Redesigning a minibinder against Culp5

The starting design is a 63-residue minibinder that lays one strand and one helix against Culp5, a probable carboxylesterase from Mycobacterium tuberculosis.

Target sequence: MPGRFREDFIDALRSKIGEKSMGVYGVDYPATTDFPTAMAGIYDAGTHVEQTAANCPQSKLVLGGFSQGAAVMGFVTAAAIPDGAPLDAPRPMPPEVADHVAAVTLFGMPSVAFMHSIGAPPIVIGPLYAEKTIQLCAPGDPVCSSGGNWAAHNGYADDGMVEQAAVFAAGRLG

Starting design: MKRVKISREEAIRLNEEQERKARSKNSDFSLIIEVLDDNGVPGAPYEPEEDGKTPAYYKFVPD

Folding the sequences together gives this model.
Amino acid sequence: MPGRFREDFIDALRSKIGEKSMGVYGVDYPATTDFPTAMAGIYDAGTHVEQTAANCPQSKLVLGGFSQGAAVMGFVTAAAIPDGAPLDAPRPMPPEVADHVAAVTLFGMPSVAFMHSIGAPPIVIGPLYAEKTIQLCAPGDPVCSSGGNWAAHNGYADDGMVEQAAVFAAGRLG
Amino acid sequence: MKRVKISREEAIRLNEEQERKARSKNSDFSLIIEVLDDNGVPGAPYEPEEDGKTPAYYKFVPD
Repeated sequence: MPGRFREDFIDALRSKIGEKSMGVYGVDYPATTDFPTAMAGIYDAGTHVEQTAANCPQSKLVLGGFSQGAAVMGFVTAAAIPDGAPLDAPRPMPPEVADHVAAVTLFGMPSVAFMHSIGAPPIVIGPLYAEKTIQLCAPGDPVCSSGGNWAAHNGYADDGMVEQAAVFAAGRLG
Repeated sequence: MKRVKISREEAIRLNEEQERKARSKNSDFSLIIEVLDDNGVPGAPYEPEEDGKTPAYYKFVPD
């Protein structure tokens, strides 16, 4: 259940950062899967990250996403606009912004094969984010793997991956 | 955009409202989580007053 999964991740991370304060922003785009809709999410997320880095330079950021939301964060952290992207595609964030991002936590991020199957450009995590990114793919999830078990794509809240991602992110905040 | 000084209590309320909105979305969207080590409040720039001890918080408003 997407809503419960989101809340579980927020709660898990909050429980691991001690007395540090935490803020949570939900990336704003329509609840559809269209690529123009996804680009609005990429633009909103990138703008919010850049504004936070500029306005609150002592803050550290964790970028999290599931399924289409993981695709959004994958494109946000890319170093280049993908070949075949629309002319109005959001531009990559300035490289210095990466210093303000502590971790990227991606669940069920669409594979190269999945993106090809829907006529979309592949997602390539930028080198400034690669070592601070955890990518979690439930066994058999056809979005992020060659499996065919669509139930796996809906089971992330119940399989311990929320805890794993929260531990990873908290370790990079500490 | 310009900064407007606000109380810590108001900064906390604004941060809580932002999270409430993020939790109420009914989809599998992306999250941007902001973490601070000090007396800061996420979403509100923080710097001490001239005495170096008293915290001050801000929000951004349109010109």

The binder's strand, residues 30 to 36, pairs through backbone hydrogen bonds with target S21 to V27 on one side and K60 to G64 on the other. Its helix rests against target I10, R14 and V24, and the connecting loop passes target R6 and F66.

All structures and outcomes here are a model's predictions, not laboratory measurements. Each round swaps binder residues in the parent sequence, the best design so far.

1. What do E34Q and Y58F do together? Binder E34, in the strand, touches target T52, S59 and L61, while binder Y58 has no lasting contact. Prediction: Binding is essentially unchanged, and the parent stays. Q34 keeps the packing and backbone pairing but drops a hydrogen bond to target S59, suggesting the charge matters little.

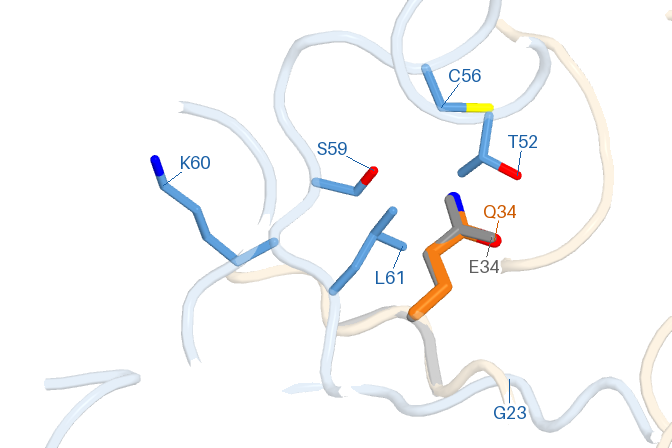
E34Q near target T52, S59 and L61, with the old side chain gray, the new one orange and target residues blue. The close-ups each come from a single predicted structure, whose polar contacts are dashed; some don't hold up in repeat predictions, and the text doesn't count them.

2. How does E19W fare in the helix? Binder E19 forms a salt bridge with target R14 and leans on V24. Prediction: The design is expected to bind far more weakly and is dropped. W19 reaches target E7 and I10, but the bridge disappears, as do hydrogen bonds from binder N15 and Q18. The bulky ring probably unsettles the helix.

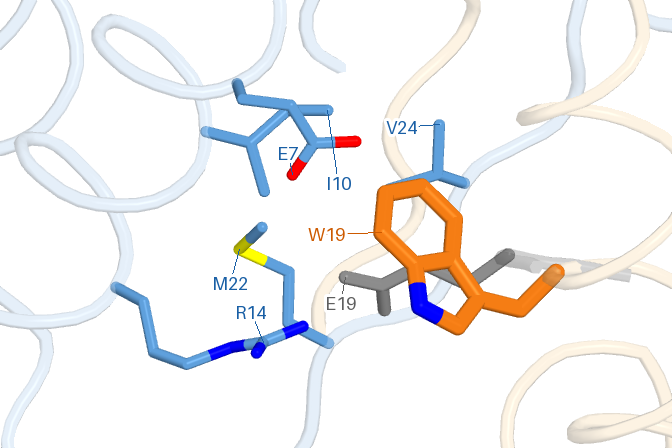
E19W beside target E7, I10, R14 and V24.

3. What about D28L with Y58F? Binder D28, in the loop, rests on target F66; binder Y58 has no regular partner. Prediction: The pair is computed to be neutral and is not kept. L28 touches target Q68 instead, apparently an even trade.

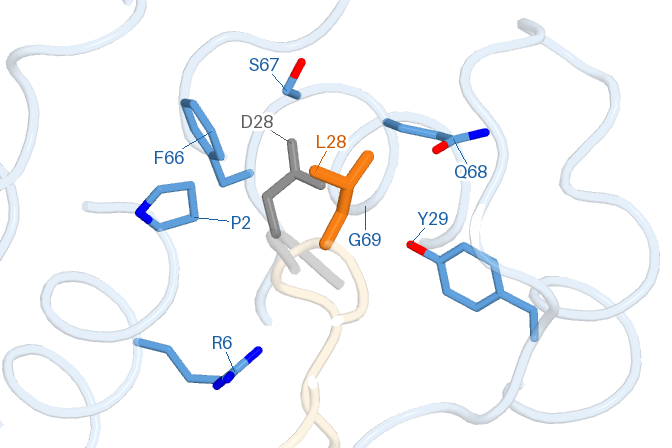
D28L near target F66, S67 and Q68.

4. What happens with D28F alone? The old aspartate's partner is again target F66. Prediction: The swap outperforms the parent in silico and is carried forward. F28 spans target F66, S67 and Q68. A broad ring may cover this patch better than a small, charged side chain.

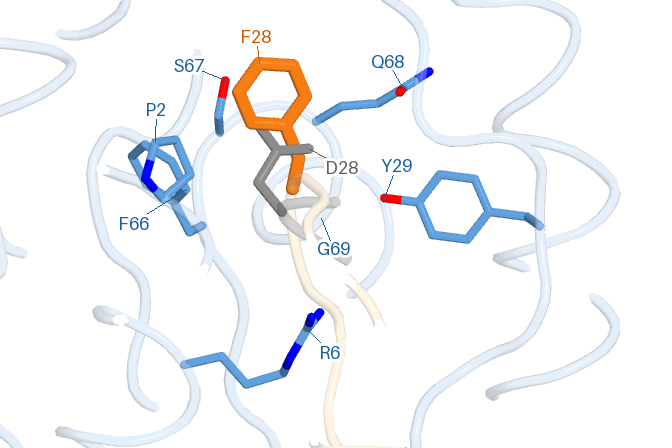
D28F with target F66, S67 and Q68.

5. How do F28G and I33V compare? Binder F28 covers target F66 to Q68, and strand residue I33 nestles among target F9, L13, M22 and V62. Prediction: Binding is about level, so the parent stands. V33 loses side-chain contact with target F9 and V62, while the G28 backbone bonds to target R6 and Y29. Those bonds may offset the lost packing.

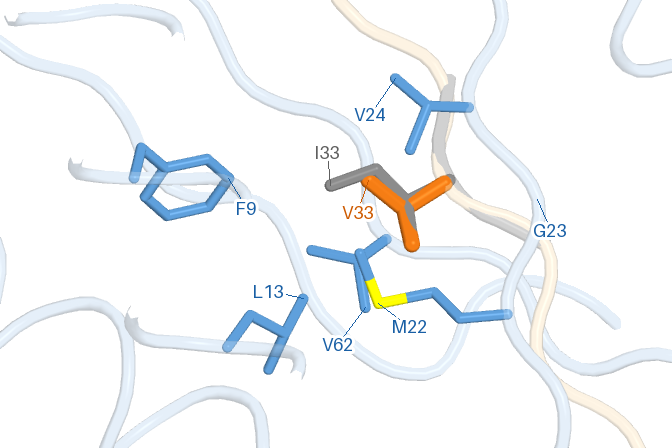
I33V among target F9, L13, M22 and V62.

6. What follows from N26D and F29L in the loop? Binder N26 only grazes target G3 and R6, whereas F29 contacts target F5, R6, G64 to F66 and F107. Prediction: Little changes, and neither swap is kept. D26 has no stable contact, and L29 touches target P2 and F66. Its surviving backbone bond to F66 may matter more than the ring.

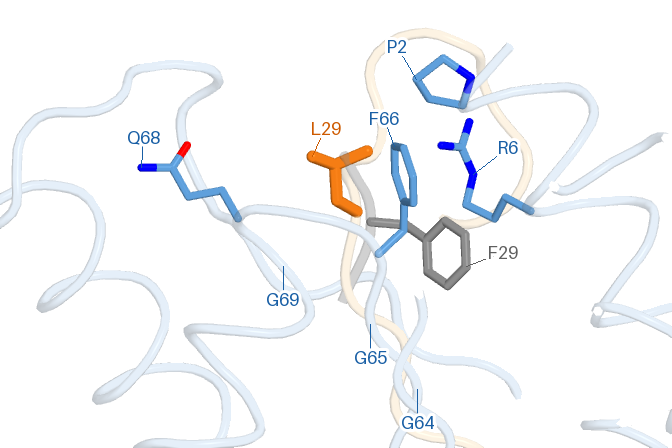
F29L near target P2, R6 and F66.

7. Does F29Y make a difference? Binder F29 lies among target F5, R6, F66 and F107. Prediction: The design ties with the parent, which stays. The tyrosine adds hydrogen bonds to the backbone of target P2 and G3, perhaps merely replacing bonds to water.

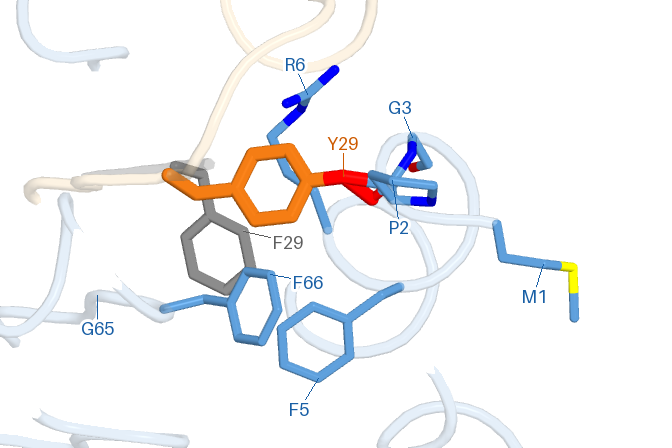
F29Y beside target P2, G3, F5 and F66.

8. What does M1N do? The binder's first residue just brushes target Q51. Prediction: The swap is computed to be neutral and is left behind. Asparagine makes equally faint contact, as fits a position at the interface's edge.

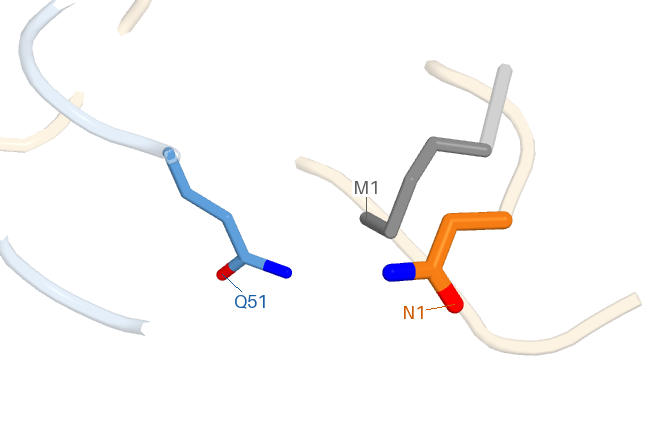
M1N with target Q51.

9. What comes of combining F28L and E34Q? Binder F28 touches target F66 to Q68, and binder E34 meets target T52, S59 and L61. Prediction: The pair is computed to be slightly favorable and enters the parent sequence. L28 retains only target Q68, Q34 keeps glutamate's contacts, and binder F29 gains target F9. These contacts do not clearly explain the small gain.

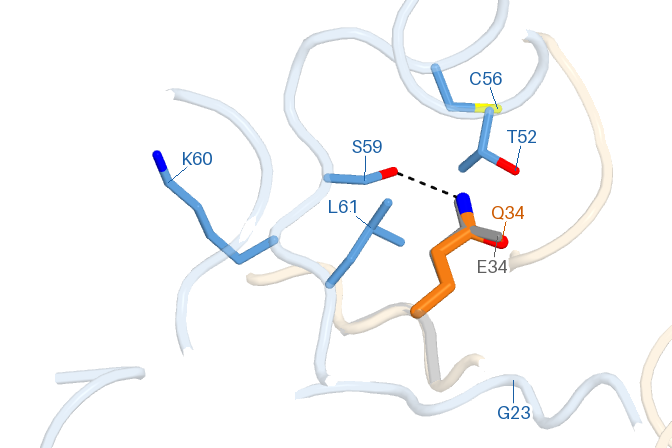
E34Q alongside target T52, S59 and L61.

10. How do L28Q and P42L fare? Both sit in binder loops, L28 against target Q68 and P42 against target S21 to G23. Prediction: The pair is expected to destabilize the complex greatly and is discarded. Q28 moves to target F66 and S67, L42 keeps proline's partners, and binder N15 loses its bond to target M22. Losing proline's rigidity could be costly, but the swaps cannot be separated.

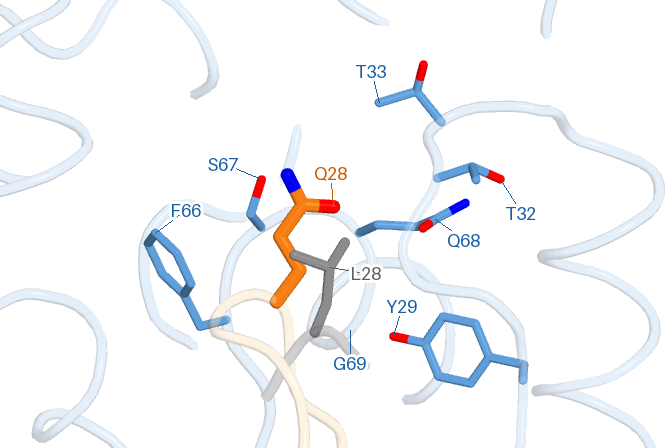
L28Q near target F66, S67 and Q68.

11. What if F29Y comes with I33L? Binder F29 contacts a patch including target F5, F9, F66 and F107, and binder I33 meets target F9, L13, M22 and V62. Prediction: The design underperforms in silico, and the parent remains. The tyrosine touches only target P2 and F66, while L33 trades target L13 for V24. Since F29Y alone is neutral on an earlier parent, suspicion falls on I33L, which removes strand-favoring beta branching, or on the combination.

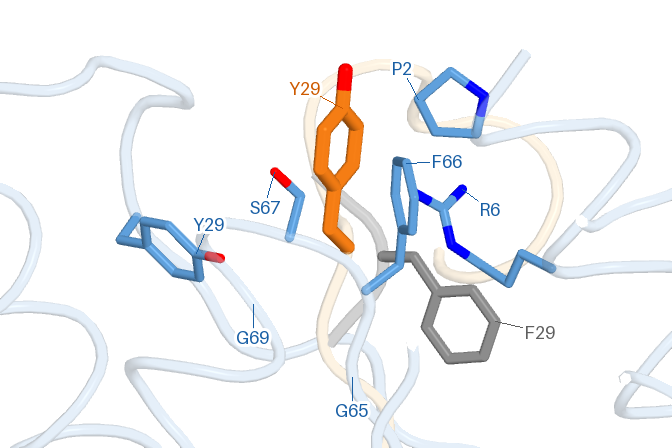
F29Y with target P2, R6 and F66.

12. What does reverting with Q34E do? Binder Q34 lies against target T52, S59 and L61 and hydrogen-bonds to S59. Prediction: Binding is comparable, so Q34 stays. Glutamate makes the same contacts, again suggesting indifference to this charge.

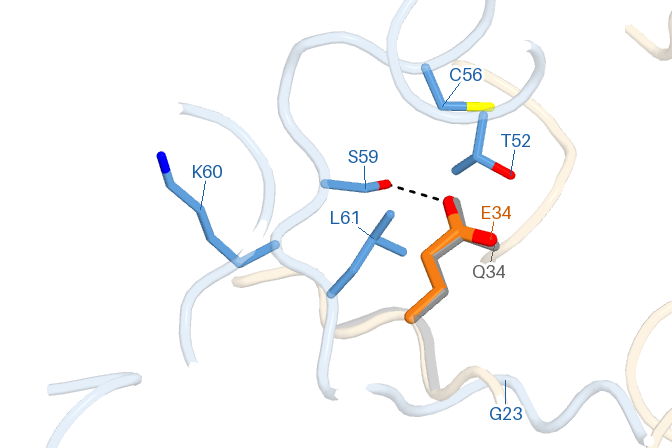
Q34E beside target T52, S59 and L61.

13. How does the strand respond to L31Y? Binder L31 touches target R6 and I10. Prediction: The design is expected to bind more weakly and is set aside. Y31 points toward target F9 and L63 to G65 and hydrogen-bonds to T105, while binder A22 and K25 lose their bonds to target R6. Accommodating the larger ring seems to disturb the helix end and loop.

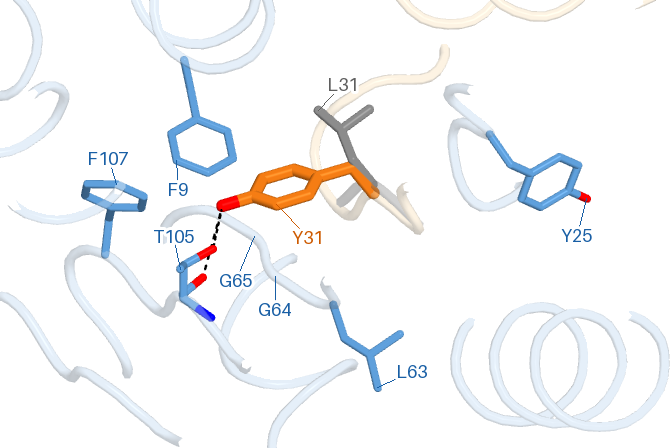
L31Y among target F9, L63, G64 and T105.

14. What about F29D with D38Q? Binder F29 sits by target R6 and several phenylalanines, while loop residue D38 hardly reaches target Q58. Prediction: The result is a draw, and the parent is retained. D29 forms a salt bridge with target R6 and keeps the backbone bond to F66; Q38 touches target E19. Polar contacts may compensate for the missing ring.

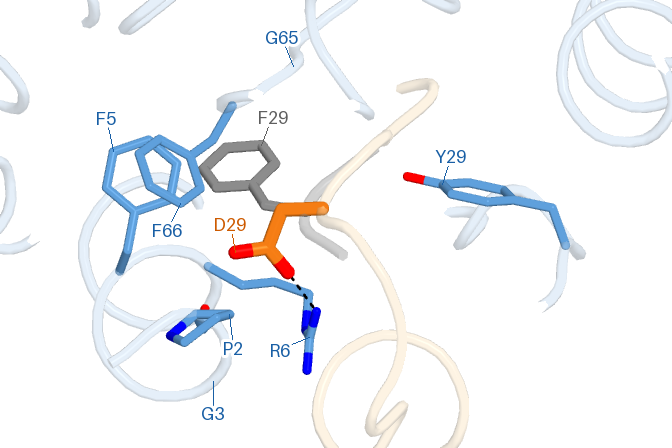
F29D near target P2, F5, R6 and F66.

15. What do R23Y and S30A bring? In the helix, binder R23 touches target E7 and I10 and forms a salt bridge with D11, but lies near the similarly charged R14. In the strand, binder S30 meets target V27, Y29 and G69. Prediction: The design is expected to bind more tightly and becomes the parent. Y23 rests on target R6, E7 and I10, A30 reaches target V72 and M73, and binder N26 gains hydrogen bonds to target R6 and Y29. Less repulsion and a better nonpolar fit are both plausible, though neither swap is tested alone.

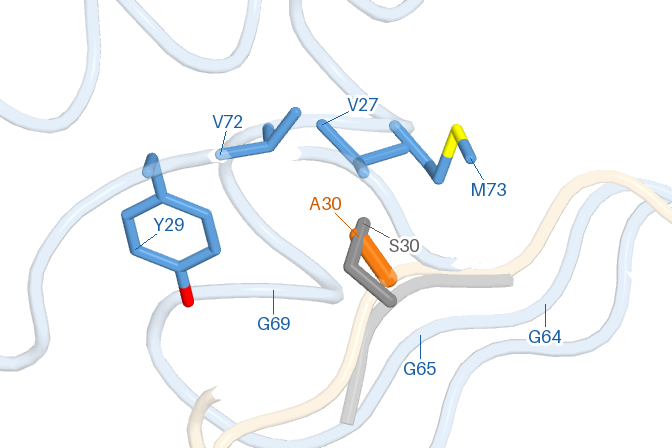
S30A with target V27, G69, V72 and M73.

16. Where do Y23R and K25P lead? Binder Y23 lies on target R6, E7 and I10, and loop residue K25 hydrogen-bonds to target R6 and G26. Prediction: The pair is computed to be unfavorable and is dropped. R23 forms salt bridges with target E7 and D11 but again approaches R14, and P25 loses both of lysine's bonds. Repulsion, a constrained loop or both may be responsible.

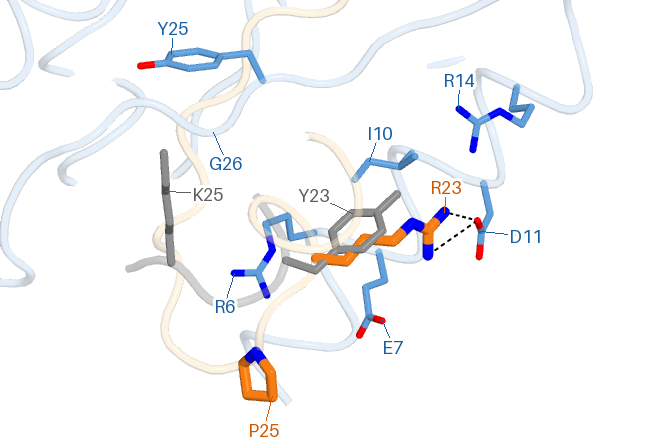
Y23R and K25P near target R6, E7, D11, R14 and G26.

17. How do the strand swaps A30F and Q34H fare? Binder A30 faces target V27, G69, V72 and M73, and binder Q34 faces target T52, S59 and L61. Prediction: The design underperforms badly in silico and is rejected. The binder cannot be placed reliably, so its contacts are unknown. Phenylalanine may overfill a space that accepts serine and alanine, though histidine could contribute.

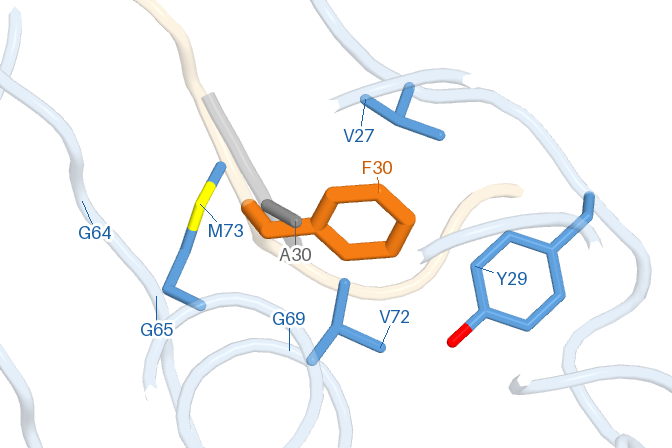
A30F with target V27, G69, V72 and M73.

18. What happens when Y23R joins N26D? Binder Y23 touches target R6, E7 and I10, while binder N26 now bonds to target R6 and Y29 and contacts A31. Prediction: The design is expected to bind far more weakly, so the parent holds. R23 returns to the vicinity of target R14, and D26 merely skims target R6. N26D is tolerated in round 6, perhaps because the asparagine there has little to lose, but here either swap could carry the cost.

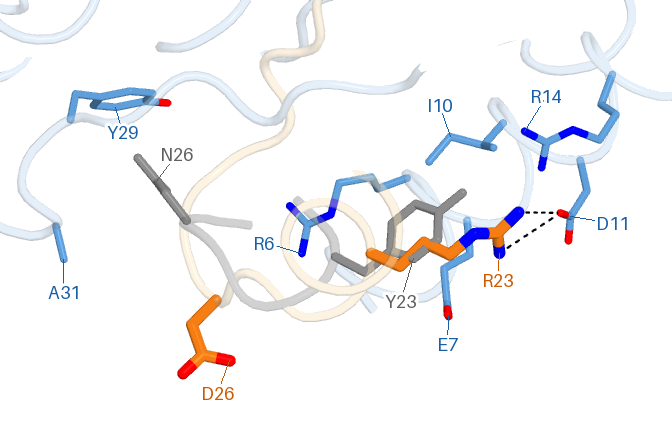
Y23R and N26D near target R6, R14, Y29 and A31.

The best design comes from round 15 and carries R23Y, D28L, S30A and E34Q. It is predicted to bind far more tightly than the start, with a confidently modelled interface.

Final design: MKRVKISREEAIRLNEEQERKAYSKNSLFALIIQVLDDNGVPGAPYEPEEDGKTPAYYKFVPD

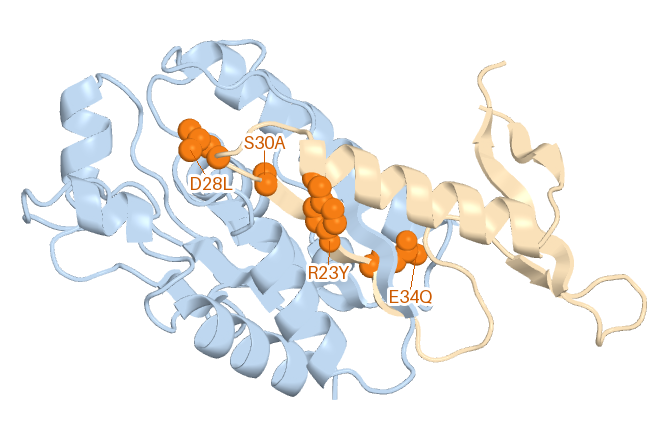
The final complex, with the target pale blue, the binder pale orange and side chains that differ from the start as orange spheres.

What does Culp5 want from a binder? The predictions favor a strand paired along both edges, with nonpolar side chains at binder positions 30 to 33. That means a small residue at 30, leucine over tyrosine at 31, and probably a beta-branched residue at 33. Binder I32, never varied, sits among target Y25, V27, V49 and L63.

In the helix and loop, the predictions favor binder E19 opposite target R14, tyrosine at 23 in combination with A30, and the hydrogen bonds of binder K25 and N26. Position 29 accepts varied side chains while its backbone holds target F66, and 34 takes glutamate or glutamine. Phenylalanine beats aspartate at 28, though leucine and glycine also serve in paired swaps.

The swaps to avoid, by these predictions, are bulky aromatics at binder positions 19 and 31. Less certainly, because each comes paired with another swap, they also argue against a large ring at 30, positive charge at 23, proline at 25, aspartate at an engaged position 26, and replacing P42.